# Mutations in a nanobody designed against a Streptomyces ACB domain-containing protein

The starting design was a 120-residue nanobody, modelled against a largely helical ACB domain-containing protein from Streptomyces. Nothing was measured for binding: all structures and effects described here were computed.

Target sequence: MSVGLDNPEFAQAAENIKRLTDTPDTDTRLKLYAYFQQAIIGDASTHAPAGTLDFAAKAKWHAWNEVRGMDQSEATLKYIELAKAVLQR

Starting nanobody: QVQLQESGGGLVQAGGSLRLSCAASGSISSINYMDWDRQAPGKQRELVATINKDGRTFYADSVKGRFTISRDNAKNTVYLQMNSLKPEDTAVYYCNALKLLEYIDAEMYWGQGTQVTVSS

Backbone model:
């Protein structure tokens, strides 16, 4: 199975999420981000953003780090599943 | 607003142990992530350990197996147990907290730091 952007369903879900005008809550947005990053890149860097005032960067790293160890194919499917749930709201 | 106060730093010989405390002025039960960072002179601040509101932890490779982060929501306190200390652990240790808010917003709180010095 293709992973990340090589998966057509994943790529389409990402485009649909990008175009949303009715954005989901913070927790859901961070989970979408985390699964997306895990599917595309894999594990978050072990060098977390420390001492930064960029709250968003810290929140994003933490969310991504919570899915550490999830393989890219699983993250691809998790992203698609969550994106579908958000799009059907 | 939550204020954080670190304590427990000091001078210790290599191989020794210290326990750092981070006392919060308010409830920490809703804080999503509590972090210990450290900064040695002339170096970038680095994450040492983090604990989420469910108790799940993550450690920097340099301290894994030697340091343990924990949180006590009843006492509004986060701890860092530091064992098998090495001179390279010498740094100012900072406690900080990240609280996620509605609609892609967050608040971050941090303390003033506590000095840990490990002598050979």
């Amino acid at each position: 199975m293709s992973v990340g952007l090589d998966n057509p369903e994943f790529a389409q879900a990402a485009e649909n999420i990008k175009r949303l005008t009715d954005t989901p809550d913070t927790d859901t947005r961070l989970k979408l981000y985390a699964y997306f990053q895990q599917a595309i890149i894999g594990d978050a860097s072990t060098h977390a953003p420390a001492g930064t005032l960029d709250f968003a960067a810290k929140a994003k790293w933490h969310a991504w780090n919570e899915v550490r160890g999830m393989d890219q194919s699983e993250a691809t499917l998790k992203y698609i599943e969550l994106a579908k749930a958000v799009l059907q709201r | 607003q939550v204020q954080l106060q670190e304590s427990g730093g000091g001078l210790v010989q290599a191989g020794g142990s210290l326990r750092l405390s981070c006392a919060a002025s308010g409830s920490i039960s809703s804080i999503n992530y509590m972090d210990w960072d450290r900064q040695a002179p002339g170096k970038q601040r680095e994450l040492v350990a983090t604990i989420n509101k469910d108790g799940r932890t993550f450690y920097a490779d340099s301290v894994k197996g030697r340091f343990t982060i924990s949180r006590d929501n009843a006492k509004n306190t986060v701890y860092l147990q530091m064992n098998s200390l090495k001179p390279e652990d010498t740094a100012v240790y900072y406690c900080n907290a990240l609280k996620l808010l509605e609609y892609i917003d967050a608040e971050m709180y941090w303390g003033q730091g506590t000095q840990v010095t490990v002598s050979s």

Residues are numbered sequentially along each chain, without an antibody numbering scheme. The nanobody lay across the target helix running from Phe55 to Glu66. From CDR1, Asp35 formed a salt bridge with target Lys58, and Tyr33 met target His62 and Glu66. CDR2 covered target Trp61 to Arg68, while framework residues Arg45 and Leu47 touched the loop around target Ala48 to Gly51. CDR3 reached from target Phe55 to a second helical patch at Thr26, Arg29 and Leu30.

Each mutant was compared with its parent, the best design up to that point. Mutated positions all belong to the nanobody.

## Leucine in place of Phe58

With leucine in place of Phe58 in CDR2, predicted affinity fell sharply. The parent's ring had rested against target Thr46, Trp61, Asn65 and Arg68, whereas the mutant could not be placed reliably. Leucine is also hydrophobic, but probably lacked the broad, flat face that this surface accommodates.

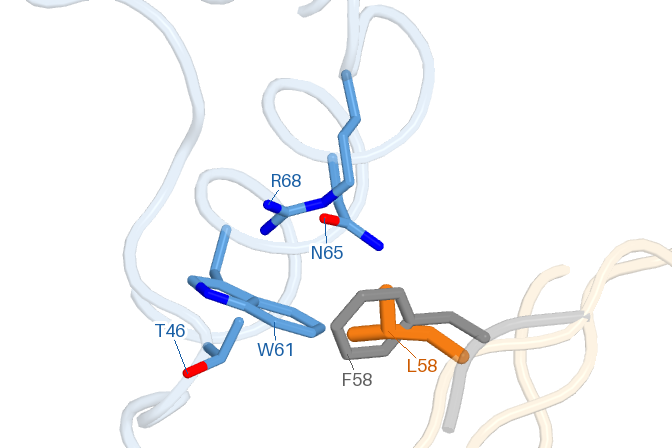
Leucine (new side chain, orange) in place of Phe58 (old, gray), with target Thr46, Trp61, Asn65 and Arg68 in blue. Only one of the repeated predictions is pictured each time, with dashes for its possible hydrogen bonds; the text counts only contacts that most of the models share.

## Valine in place of Phe58

Valine in place of Phe58 was predicted to destabilize the complex strongly. No dependable binding mode emerged. A short, branched side chain would be unlikely to span the distance between target Trp61 and Arg68 as the ring had.

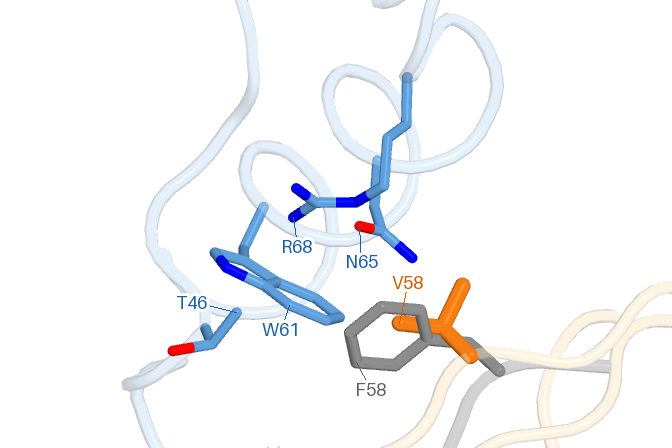
Valine in place of Phe58, beside target Thr46, Trp61, Asn65 and Arg68.

## Threonine in place of Phe58

Predicted affinity was lower with threonine in place of Phe58. The pose was again uncertain, so the contacts could not explain why the drop was smaller than with the similarly shaped valine. All three replacements removed the aromatic ring, the likeliest common cause, and Phe58 stayed.

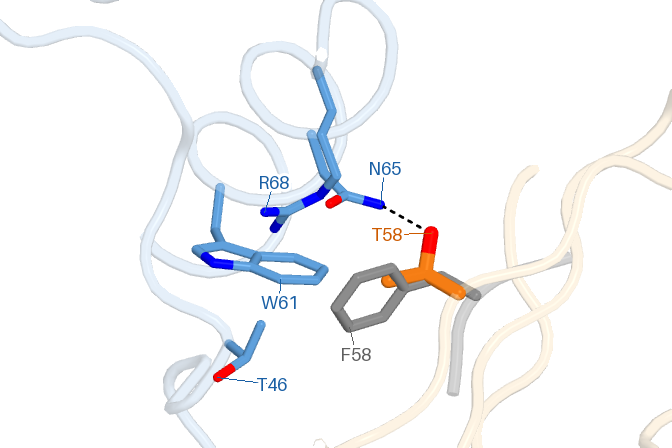
Threonine in place of Phe58, near target Thr46, Trp61, Asn65 and Arg68.

## Asparagine in place of Leu98

Asparagine in place of Leu98 in CDR3 brought a large decrease in predicted affinity. Leucine had lain against target Lys58 and Ala59, and the mutant had no trustworthy pose. A polar amide is presumably a poor partner for an alanine methyl group and the hydrocarbon stem of a lysine.

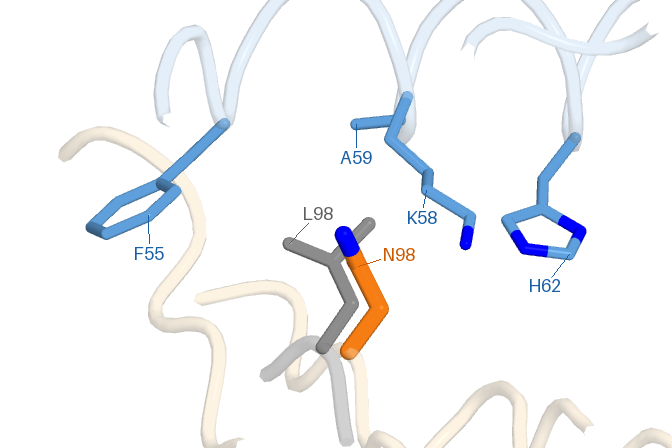
Asparagine in place of Leu98, with target Phe55, Lys58, Ala59 and His62.

## Tyrosine in place of Leu98 and Leu100, leucine in place of Ile104

This mutant had tyrosine in place of both Leu98 and Leu100, and leucine in place of Ile104; its predicted affinity was far lower. In the parent, these residues had contacted target Lys58 and Ala59, Leu30, and Thr26 and Arg29, respectively. Two bulky rings may have crowded the interface, but the pose was unresolved and no single mutation could be blamed.

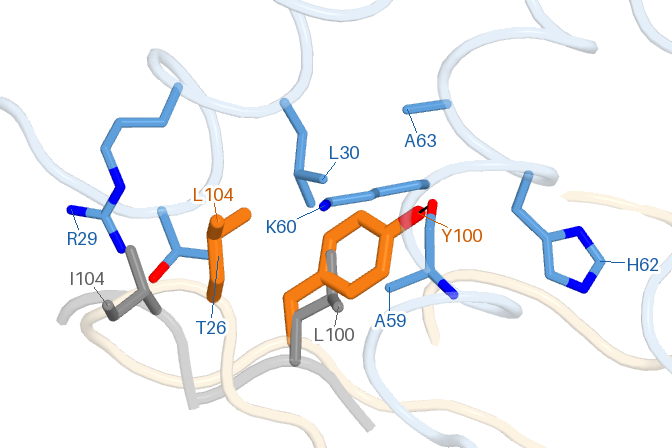
Tyrosine in place of Leu100 and leucine in place of Ile104, among target residues including Thr26, Arg29, Leu30 and Ala59.

## Histidine in place of Leu98

Predicted affinity decreased with histidine in place of Leu98, though less than with asparagine. The mutant's position on the target was uncertain. A rigid, polar ring probably could not reproduce leucine's nonpolar fit against target Lys58 and Ala59.

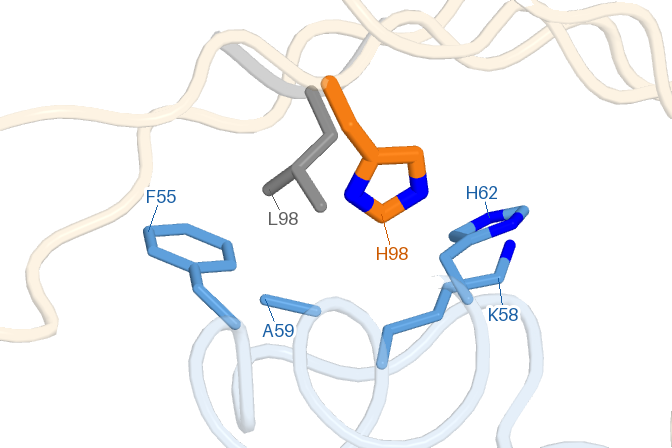
Histidine in place of Leu98, next to target Phe55, Lys58, Ala59 and His62.

## Threonine in place of Tyr103

Threonine in place of Tyr103 in CDR3 left predicted affinity essentially unchanged. The hydrogen bond to target Thr26 came from the nanobody's backbone and survived, suggesting that the tyrosine ring had contributed little. Elsewhere, nanobody Arg56 gained a salt bridge with target Glu66, while Ile104 lost touch with target Arg29. The parent was retained.

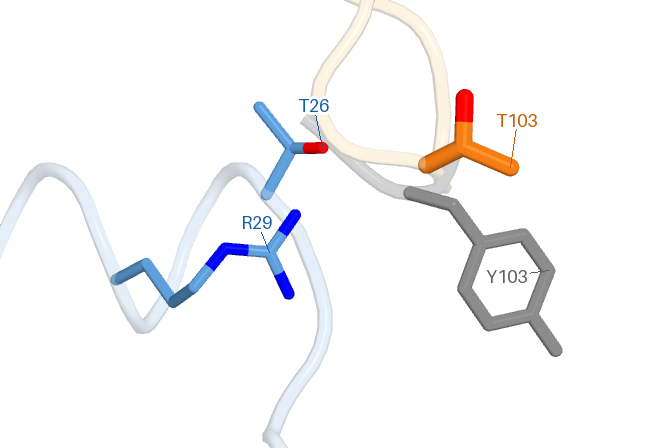
Threonine in place of Tyr103, with target Thr26 and Arg29.

## Proline in place of Leu98

With proline in place of Leu98, predicted affinity fell steeply, and no reliable pose was found. Proline has less reach toward target Lys58 and Ala59, and it also constrains the backbone and removes an amide hydrogen. Like the other replacements here, it apparently lacked leucine's combination of shape and hydrophobicity.

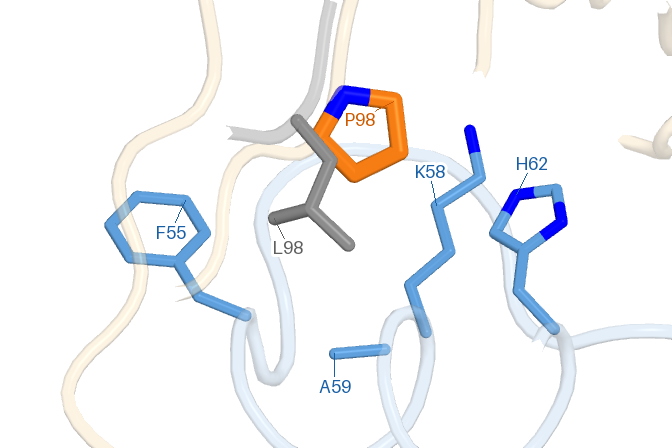
Proline in place of Leu98, near target Phe55, Lys58, Ala59 and His62.

## Arginine in place of Tyr33

Arginine in place of Tyr33 in CDR1 was predicted to destabilize the complex severely. Tyrosine had leaned against target His62 and Glu66 and hydrogen-bonded to the latter. Arginine could in principle pair with that glutamate, but the mutant gave no credible pose, suggesting that charge could not substitute for the ring's fit.

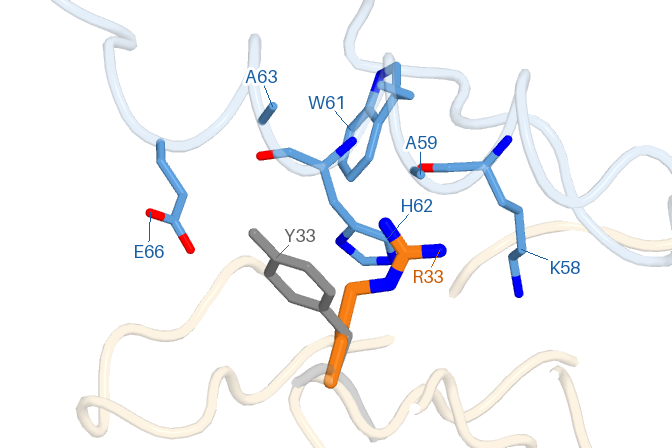
Arginine in place of Tyr33, laid onto the parent's pose, with target residues including Lys58, His62 and Glu66.

## Glycine in place of Ala106

Predicted affinity rose with glycine in place of Ala106 in CDR3. Both residues only grazed target Phe55, but nanobody Leu98 and Leu100 now made contact with that ring. Removing the methyl group may have given the loop the room or flexibility to close around it. This mutant became the parent.

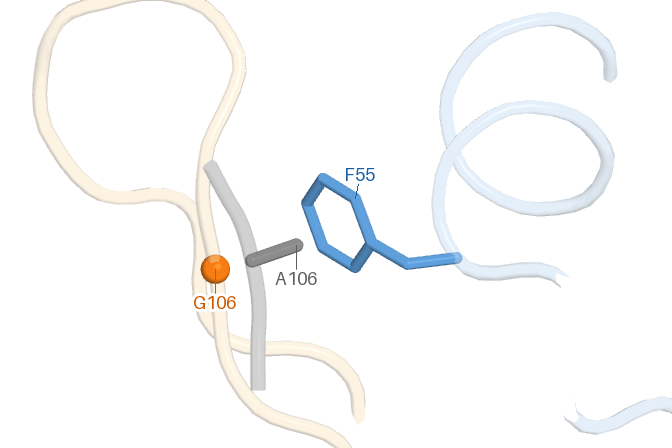
Glycine in place of Ala106, beside target Phe55.

## Isoleucine in place of Met34

Isoleucine in place of Met34 in CDR1 increased predicted affinity. Neither residue had a persistent contact with the target, so the interface offered no explanation. This position usually points into the nanobody core, where isoleucine might have steadied the neighbouring Tyr33 and Asp35. The mutation was carried forward.

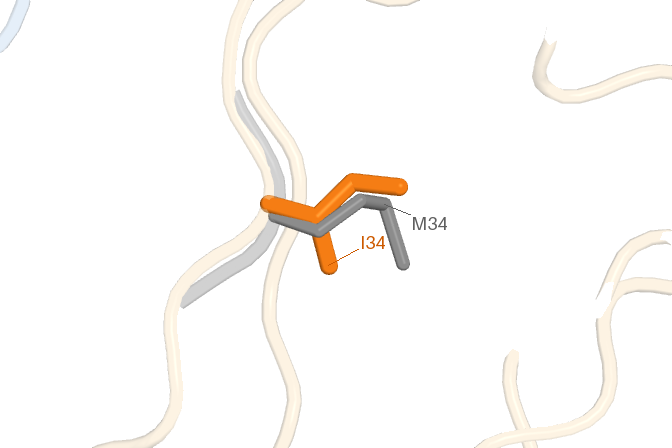
Isoleucine in place of Met34, with no target residue near enough to be drawn.

## Aspartate in place of Ile104

Predicted affinity was higher with aspartate in place of Ile104 in CDR3. A backbone hydrogen bond to target Thr26 gave way to a salt bridge with target Arg29, and nanobody Glu102 gained a hydrogen bond to the Thr26 backbone. The charge pairing plausibly accounted for the gain, and Asp104 joined Gly106 and Ile34 in the parent.

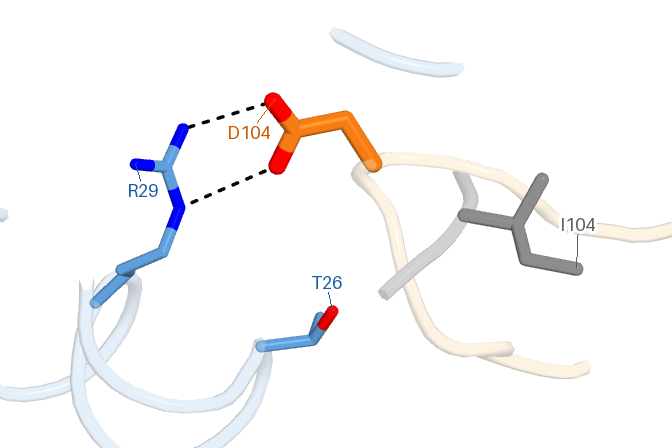
Aspartate in place of Ile104, with target Thr26 and Arg29.

## Alanine in place of Gly106

Restoring alanine in place of Gly106 lowered predicted affinity. Alanine itself pressed against target Phe55, and nanobody Met108 gained contact with target Lys58. However, Leu98 and Leu100 both lost Phe55, and Leu100 also lost target Leu30. This supported the idea that a side chain at 106 kept better partners from the ring, and glycine stayed.

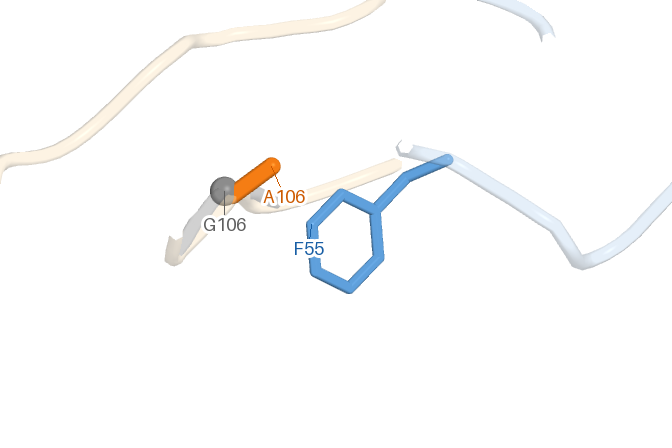
Alanine in place of Gly106, next to target Phe55.

## Phenylalanine in place of Glu102, arginine in place of Tyr103, proline in place of Gly106

Together, phenylalanine in place of Glu102, arginine in place of Tyr103 and proline in place of Gly106 decreased predicted affinity. Phe102 removed a like-charge encounter with target Asp25 while still hydrogen-bonding to Thr26 through its backbone. Arg103 bonded to the backbone of target Thr23 and touched Asp25, but came near the positive target Arg89.

Pro106 and nanobody Trp110 contacted target Phe55, while Leu98 and Leu100 lost it, as they had with alanine at 106. Asp104 also lost its salt bridge. These losses may have outweighed the new contacts, although the three effects could not be separated.

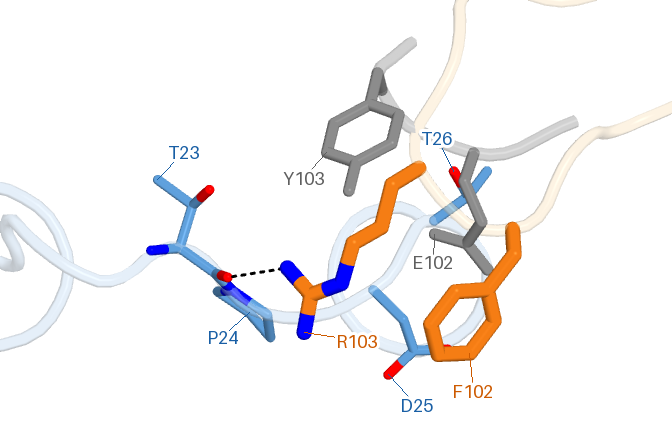
Phenylalanine in place of Glu102 and arginine in place of Tyr103, with target Thr23, Pro24, Asp25 and Thr26.

## Glutamate in place of Met108

Glutamate in place of Met108 in CDR3 caused a large fall in predicted affinity. Methionine had covered target Leu53 and Phe55, whereas glutamate only brushed Phe55 and Lys58 and formed no salt bridge. Nanobody Tyr103 took over hydrogen bonding to target Thr26 from Glu102. Exchanging hydrophobic contact for an unpaired charge was the likely cost.

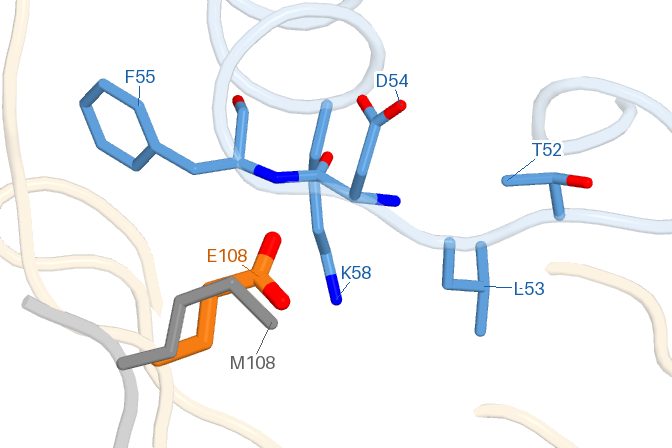
Glutamate in place of Met108, with target residues including Leu53, Asp54, Phe55 and Lys58.

## Tryptophan in place of Tyr103

Tryptophan in place of Tyr103 was predicted to destabilize the complex. Tyrosine had made only slight contact with target Thr26, and tryptophan formed a backbone hydrogen bond to it, so the contacts did not explain the decline. The larger ring found no packing partner, and the parent was kept.

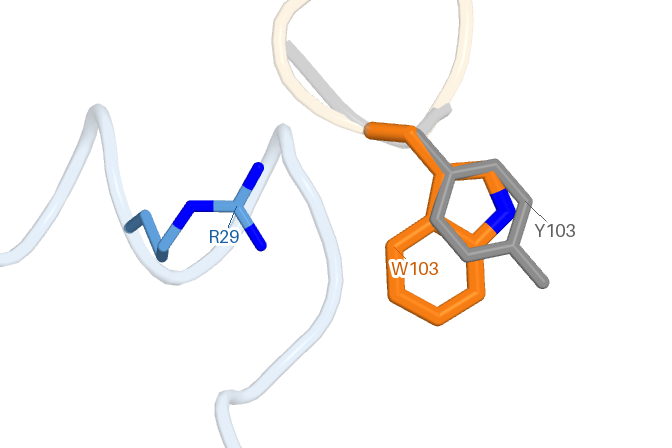
Tryptophan in place of Tyr103, near target Arg29.

## Isoleucine in place of Leu100, serine in place of Glu102, phenylalanine in place of Tyr103

With isoleucine in place of Leu100, serine in place of Glu102 and phenylalanine in place of Tyr103, predicted affinity increased. Ile100 kept target Leu30 and Phe55 and added Ala59. Ser102 made little contact, giving up a hydrogen bond but removing the negative charge beside target Asp25. Phe103 formed a backbone hydrogen bond to target Thr26 and settled against Arg29, Leu30 and Lys60.

The Asp104 salt bridge disappeared, as did Leu101's hydrogen bond to target Thr26 and Phe58's contact with target Thr46. Broader nonpolar packing and less repulsion probably compensated, but no mutation could be credited alone. All three were kept.

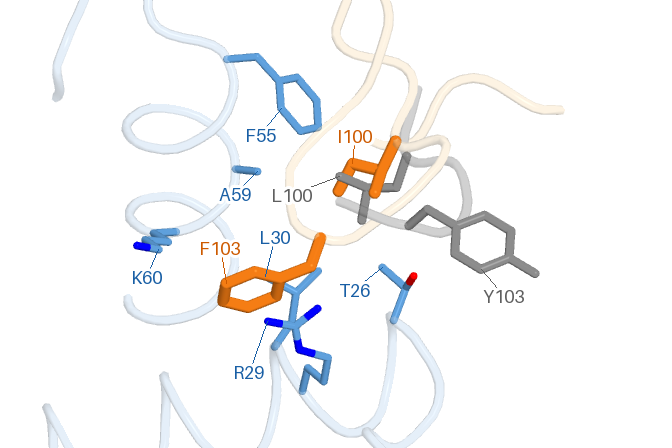
Isoleucine in place of Leu100 and phenylalanine in place of Tyr103, with target Thr26, Arg29, Leu30, Phe55, Ala59 and Lys60.

## The resulting design

That triple mutant was the best design overall, with a confidently modelled interface and a predicted affinity far higher than at the start. It carried Ile34, Ile100, Ser102, Phe103, Asp104 and Gly106.

Final nanobody: QVQLQESGGGLVQAGGSLRLSCAASGSISSINYIDWDRQAPGKQRELVATINKDGRTFYADSVKGRFTISRDNAKNTVYLQMNSLKPEDTAVYYCNALKILSFDDGEMYWGQGTQVTVSS

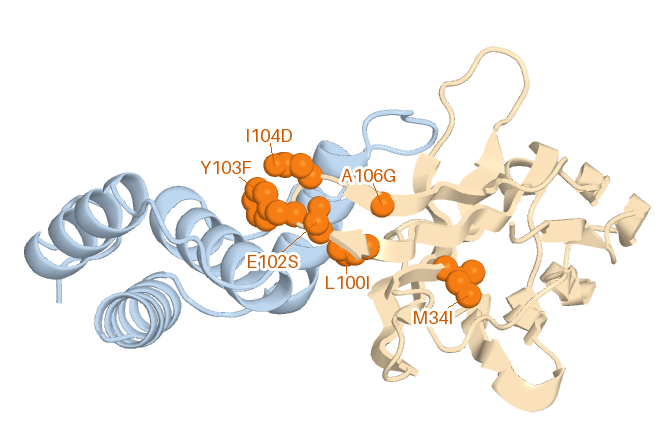
The whole final complex, with the target in pale blue, the nanobody in pale orange and side chains that differ from the start as orange spheres.

## What the predictions favored on this target

The predictions favored aromatic anchors on the target's central helix: nanobody Phe58 against Trp61, Asn65 and Arg68, and Tyr33 against His62 and Glu66. Polar contacts accompanied them, from nanobody Asp35 and Asn96 to target Lys58, and from Asn52 and Arg56 to target Glu66, though these positions were never mutated.

Around target Phe55, they favored nonpolar side chains at nanobody positions 98, 100 and 108 (leucine, isoleucine and methionine), with glycine at 106 apparently making room. Near target Arg29 and Leu30, the best design combined Phe103 with a small, neutral Ser102. Asp104 had helped when introduced, although its salt bridge did not last, and Ile34 helped without steady target contact.

The changes to avoid, by these predictions, were removing the ring at 33 or 58, a polar residue or proline at 98, glutamate at 108, tryptophan at 103, and a side chain at 106.